Student: What is the target, and where does the binder sit?

Tutor: It is peptidyl-tRNA hydrolase from Actinomycetes, an enzyme that frees tRNA from unfinished peptides. The site combines a strand near its N-terminus with neighboring helices.

Student: Here is the target sequence: MCCGCWRRNSLSVVDAEERVLPLVVRVERASPPTRTDALEAAARAVLFMVTTDEPEWRSAVDAWQGNRIRKVVRRARGAEWRRAEALPGLTVSQGSAEVRVYPPIPLDEWPRDLSRLQVSGTELADPEAPGAAHGAVVLLAPDVVMTAGKAMAQAGHAAQLGLWSLPDDVAGAWAAEGFPLAVRTASPAQWLAAVESGAPVVHDAGFTEVTPGSATATFVYPAAVSAE

And this is the starting minibinder, 77 residues long: GADVDFDRVALPGISRDDDELLEDIRALAREAGPNATLRFARLDGDDLTLVFALYPPGADPDDPKAILIMTFTREPQ

Computed backbone of the complex, before any changes:
């Protein structure tokens, strides 16, 4: 056998129906989350799902990562949220935000308690400017306006590309800490510096980094971002 | 597929400078056949996962017919 000989453990074929990663953000009218908390929770939720050890979820994630890695953000409150929590998934809390992530499922096979939720277009705000950040940072493009739902999906995508770009030991240590990260809108100078450093860039098509489109987000680690 | 363009493949846990591993992946990818395009490769310790989109001849590149998942473990030598 040559150097690096490999034994095949499995071979499986799944249908090509495009799987979509569901994310549900909790938005109660009396106490909506801050925008930044929701974006950070969504990004961490994606990272927890794509690194799952659950065997059945692992298979769905692998199939999804081999195609378009689409994410759809829905919102839920009250009884809608309680029904979403009853479905198998992972809830991530970040400050004021809770986001629940599920294994990737073909859109027409989503459970009704997810498929009936409103598509995110939620107006979320930061009552105070987010503070300084260090470590893993998702930077949003300075001149791109996104609804909270679209921004959550793009932040999740940037975090996923970021995870893929890191050395194994760095990624492992980051995972062991629970994927602490910040999401911030870049200044034009920060954006240019990140892109010129070769950081992974998300484009508007929501596909892989080879898909053309407008740049919306990137990932930098280690980073330091001043308070605004 | 026949020739892997690693610039078009996501490689979690795999250094693009690891020429030996990339050549191993290329050899393993040939076993998937001519209608399979490698889209994703992940290394986790000694466990390698290769994910291919299956395209019949003449298929739309945005419309794969199936996803092929192959997993491998590095043999001790």
């Amino acid at each position: 056998m040559c150097c690096g000989c490999w034994r095949r453990n499995s071979l499986s074929v799944v249908d090509a129906e495009e799987r979509v990663l569901p994310l549900v953000v909790r938005v109660e009218r009396a106490s909506p989350p801050t925008r930044t908390d929701a974006l950070e929770a969504a990004a961490r939720a994606v990272l927890f799902m794509v690194t799952t050890d659950e065997p059945e979820w692992r298979s769905a994630v692998d199939a999804w990562q081999g195609n378009r890695i689409r994410k759809v953000v829905r919102r839920a409150r009250g009884a809608e949220w309680r029904r979403a929590e009853a479905l198998p998934g992972l809830t991530v809390s970040q400050g004021s935000a809770e986001v629940r992530v599920y294994p990737p499922i073909p859109l027409d096979e989503w459970p009704r308690d997810l498929s009936r939720l409103q598509v995110s277009g939620t107006e979320l705000a930061d009552p105070e400017a987010p503070g300084a950040a260090h470590g893993a940072v998702v930077l949003l493009a300075p001149d791109v306006v996104m609804t909270a739902g679209k921004a959550m999906a793009q932040a999740g995508h940037a975090a996923q590309l970021g995870l893929w770009s890191l050395p194994d030991d760095v990624a492992g240590a980051w995972a062991a800490e629970g994927f602490p990260l910040a999401v911030r809108t870049a200044s034009p100078a920060q954006w240019l510096a990140a892109v010129e450093s070769g950081a992974p860039v998300v484009h508007d098509a929501g596909f892989t980094e080879v898909t053309p489109g407008s740049a919306t987000a990137t990932f930098v680690y280690p980073a330091a971002v001043s308070a605004e | 597929g026949a020739d892997v363009d690693f610039d078009r493949v996501a490689l979690p846990g795999i250094s693009r400078d690891d020429d030996e591993l990339l050549e191993d992946i290329r050899a393993l990818a040939r076993e998937a056949g001519p209608n399979a395009t490698l889209r994703f490769a992940r290394l986790d310790g000694d466990d390698l996962t290769l994910v291919f989109a299956l395209y019949p001849p003449g298929a739309d590149p945005d419309d794969p017919k199936a996803i092929l998942i192959m997993t491998f473990t590095r043999e001790p030598q």

How do they meet?

Tutor: The binder's fourth strand pairs with the target's strand, making backbone hydrogen bonds from C5 to V14. Binder L21, D24, L28, L43 and L48 gather around target W6, while binder P12 and F40 touch target W164. All structures and binding effects here are computed, and none has been checked by experiment.

Student: What does the binder mutation A66->W do?

Tutor: It is predicted to improve binding. In the fourth strand, A66 only grazes target residues V13 to A16, whereas tryptophan packs against V13, plausibly burying more nonpolar surface. Binder I67 also gains contact with target A16. This variant becomes the baseline.

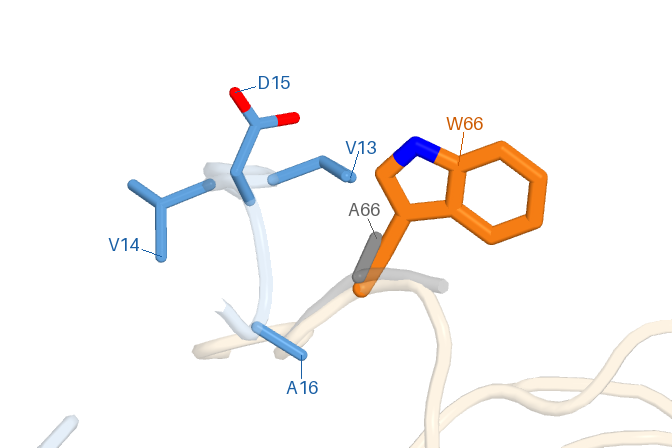
A66->W beside target V13, V14, D15 and A16, with the old side chain gray, the new one orange and target residues blue. Each close-up shows one of several predicted models, with close polar atoms joined by dashes; the discussion ignores those that don't recur across predictions.

Student: What about its neighbors, with K65->V + I67->V?

Tutor: Predicted binding is far weaker, and the baseline stands. K65 and I67 make backbone hydrogen bonds to target A16 and V14, and I67 packs against V14, A16 and A63. Shortening it might loosen that end of the strand, but the variant has no reliable modeled placement, and neither mutation can be singled out.

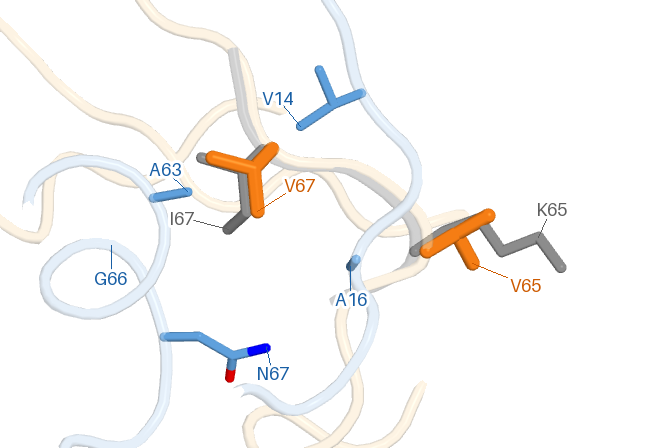
K65->V + I67->V with target V14, A16, A63, G66 and N67.

Student: And E75->I, in the loop after that strand?

Tutor: Predicted binding is about the same, so E75 stays. Isoleucine gives up a salt bridge to target R7, but keeps the backbone hydrogen bond to C5 and adds packing against W6. The loss and gain may offset each other.

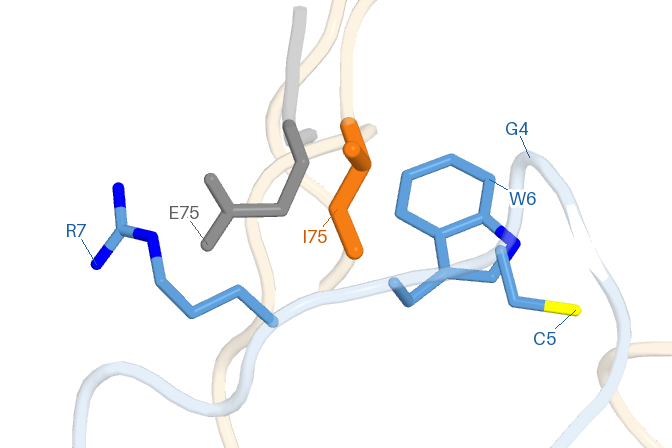
E75->I near target G4, C5, W6 and R7.

Student: Does the charge reversal E23->R matter?

Tutor: It leaves predicted binding essentially unchanged and is not kept. Neither side chain at this position in the first helix makes a lasting target contact, which probably explains the indifference.

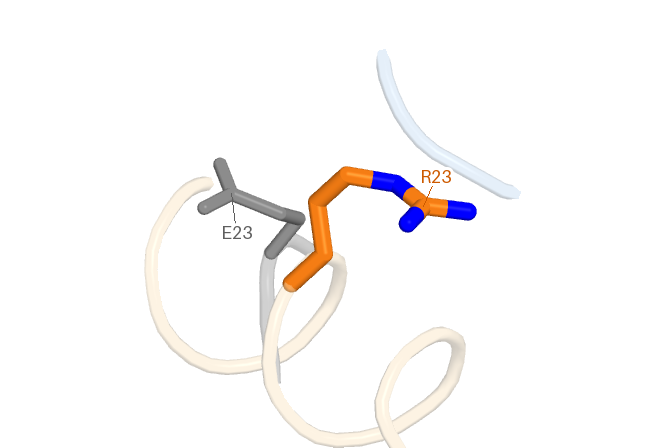
E23->R, with no target residue close enough to draw.

Student: How does P12->A fare?

Tutor: It is predicted to improve binding greatly. Both residues, in the first strand, pack against target W164, but with alanine the adjacent binder G13 gains a backbone hydrogen bond to W164. Removing proline's ring may let the backbone settle into that position. The mutation joins the baseline, although binder D44 now lies near the like-charged target D168.

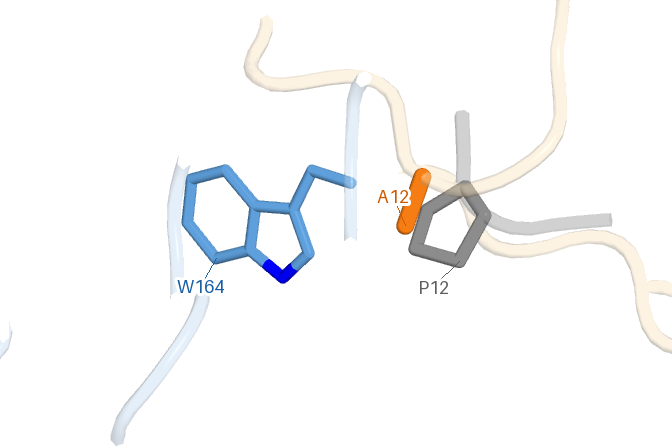
P12->A beside target W164.

Student: What happens with K65->F + F72->H?

Tutor: The pair is predicted to impair binding severely and is dropped. The baseline's K65 bonds through its backbone to target A16, and F72 packs against target W6, R7 and R8. No dependable arrangement emerges for the variant, so its contacts cannot explain the result. Both variants that replace K65 fare badly, but each carries another mutation.

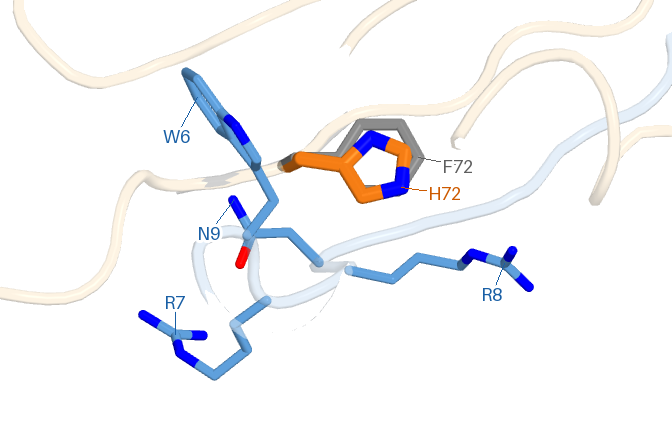
F72->H, one mutation of the pair, near target W6, R7, R8 and N9.

Student: And R39->K + D44->V, in the second strand?

Tutor: Predicted binding is stronger, and both enter the baseline. Lysine packs against target G66 as arginine does, while valine removes the negative charge near target D168 and hardly contacts it. Binder W66 and I69 gain packing on target D15 and S59, respectively, though binder R42 loses its salt bridge to target D62. Relief of repulsion is a plausible cause, but neither mutation is tested alone.

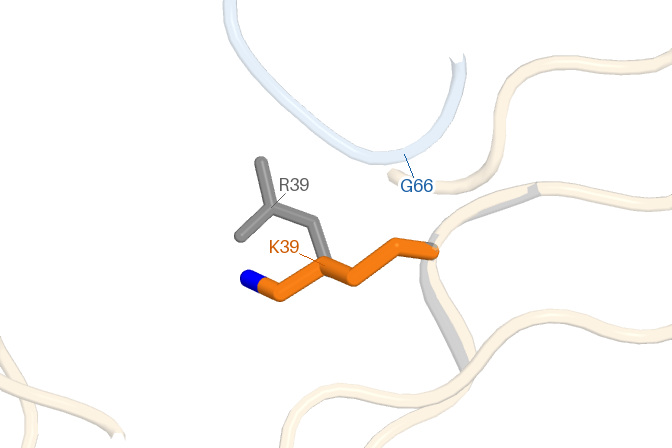
R39->K, one mutation of the pair, beside target G66.

Student: What does E75->I do on this baseline?

Tutor: Again, predicted binding hardly moves, and E75 remains. Both residues pack against target C5, W6 and R7 and make the backbone hydrogen bond to C5, suggesting that the charge matters little.

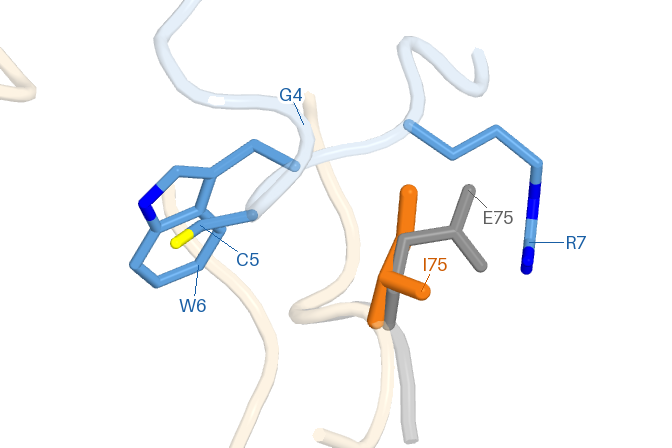
E75->I with target G4, C5, W6 and R7.

Student: How about L43->Y?

Tutor: It is predicted to impair binding, so leucine stays. In this baseline, the second-strand leucine packs against target W6, and so does tyrosine, but binder I69 loses contact with target S59. The bulkier ring may shift the fit, although the contacts give no clear explanation.

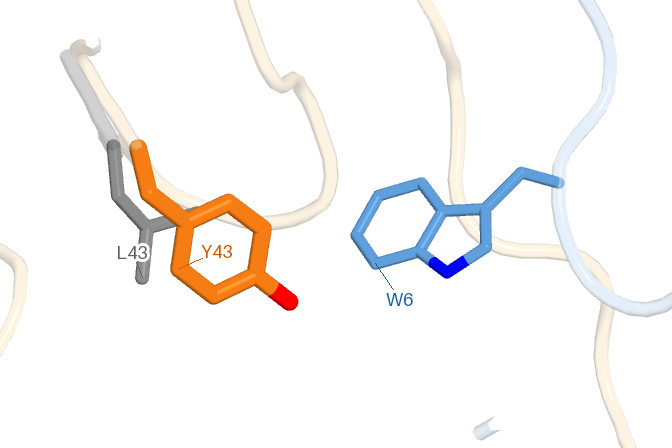
L43->Y beside target W6.

Student: What comes of R42->A + T71->D?

Tutor: Predicted binding is much weaker, and neither is kept. Alanine removes a positive charge near target R58 but makes no stable contact itself. In the fourth strand, aspartate retains the backbone pairing with target N9 and S10 and a hydrogen bond to S10, yet loses threonine's additional bond to the S10 backbone. Binder W66 and I69 also lose some packing. Aspartate generally suits strands less well than threonine, which may contribute, but either mutation could be responsible.

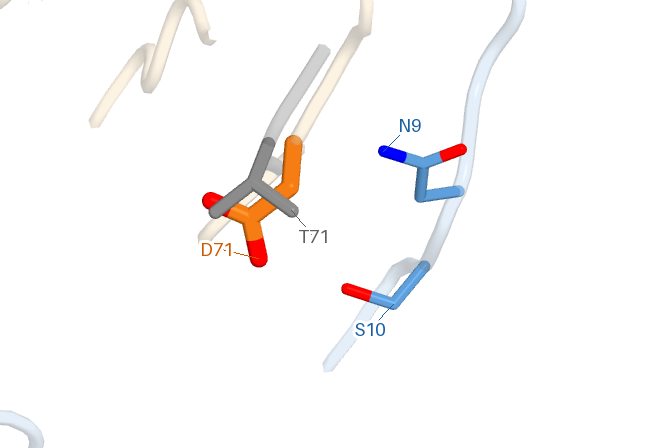
T71->D, one mutation of the pair, beside target N9 and S10.

Student: And R74->K?

Tutor: Predicted binding holds steady, and the baseline keeps arginine. Both long, positive side chains pack against target W6 from the end of the fourth strand, so arginine's particular tip seems unnecessary.

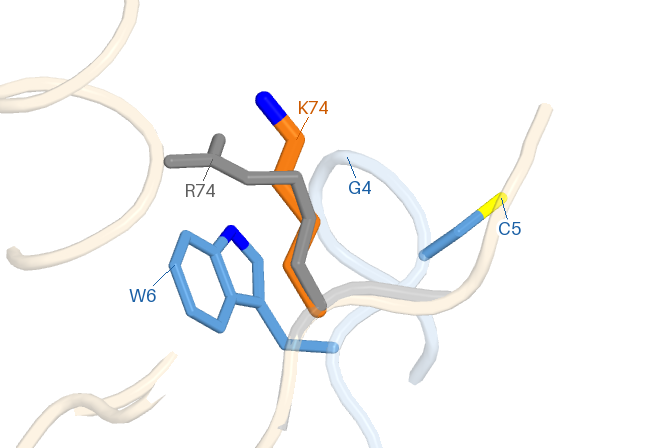
R74->K near target G4, C5 and W6.

Student: What about F40->V + L43->I, both in the second strand?

Tutor: Together they are predicted to impair binding sharply, so the baseline is unchanged. F40 packs against target Q65 and W164, while valine reaches only Q65. Binder A12 and G13 lose their W164 contacts too. Isoleucine still touches target W6, but binder D24 loses its hydrogen bond there. I suspect that phenylalanine supports the whole patch around W164, though the pair does not isolate its role.

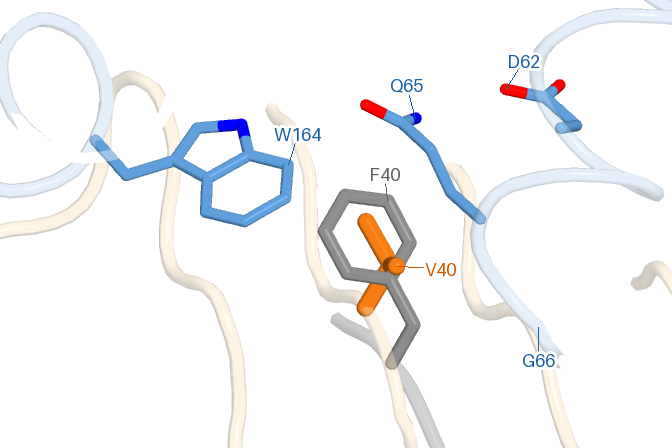
F40->V, one mutation of the pair, with target D62, Q65, G66 and W164.

Student: How does the fourth strand take M70->A + F72->L?

Tutor: Predicted binding is comparable, and the pair is not adopted. Alanine largely gives up methionine's packing on target L11, while leucine preserves phenylalanine's contacts with target W6, R7 and R8. Apparently position 70 can be small and position 72 need not be aromatic, at least in combination.

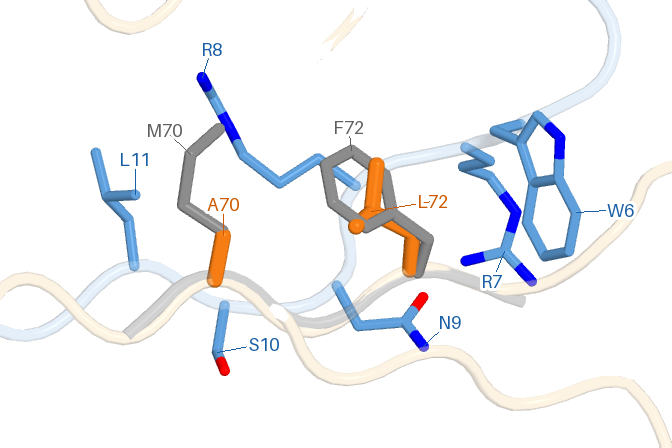
M70->A + F72->L along target W6, R7, R8, N9, S10 and L11.

Student: And F40->Y + F72->L?

Tutor: Predicted binding is weaker, so both phenylalanines stay. Tyrosine keeps the packing on target Q65 and W164 and adds a hydrogen bond to Q65, while leucine again preserves the contacts at position 72. Since F72->L is tolerated alongside M70->A, suspicion falls on tyrosine. Its hydroxyl may be costly to accommodate, but the contacts do not show why.

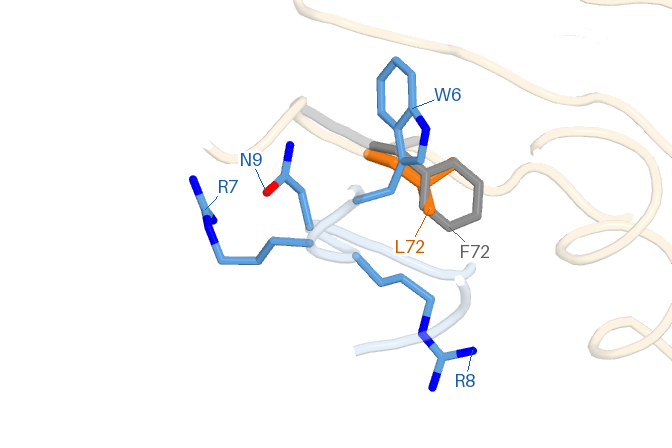
F72->L, one mutation of the pair, near target W6, R7, R8 and N9.

Student: What is the effect of L43->S + E75->Q?

Tutor: There is no appreciable change in predicted binding, and the baseline stays. Serine loses leucine's packing on target W6 and only brushes target D168. Glutamine keeps glutamate's contacts with target C5, W6 and R7. Leucine's contact thus looks dispensable, so tyrosine's penalty at position 43 may reflect its bulk.

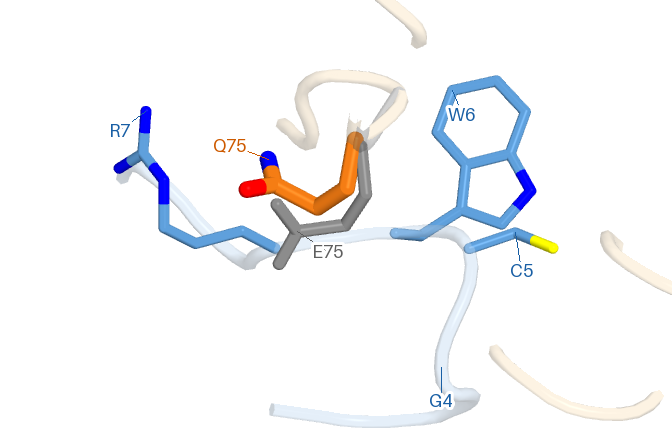
E75->Q, one mutation of the pair, near target G4, C5, W6 and R7.

Student: Which design comes out best overall?

Tutor: The one carrying P12->A + R39->K + D44->V + A66->W. Its predicted binding is far stronger than the starting design's, and its interface is modeled with confidence.

Its sequence is: GADVDFDRVALAGISRDDDELLEDIRALAREAGPNATLKFARLVGDDLTLVFALYPPGADPDDPKWILIMTFTREPQ

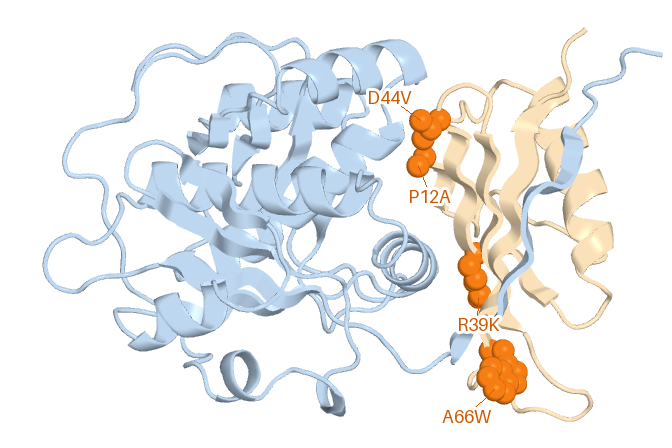
The final complex, with the target pale blue, the binder pale orange and side chains that differ from the start as orange spheres.

Student: So what does this target want from a binder?

Tutor: The predictions favor a strand that pairs with the target's backbone from C5 to A16, with tryptophan at binder position 66 over target V13 to D15. Around target W164, they favor alanine at binder 12, accompanied by G13's backbone hydrogen bond, and probably phenylalanine at 40 rather than valine or tyrosine. Target W6 stays surrounded by binder leucines, D24 and a nonpolar residue at 72. Lysine at 39 with an uncharged residue at 44, near target D168, is also favored.

Binder R42, K65, I67 and T71 are safest retained, though the evidence comes only from paired mutations. Positions 23, 70, 74 and 75 tolerate the replacements tried. The predictions argue against proline at 12, tyrosine at 43 and, more tentatively, a negative charge facing target D168.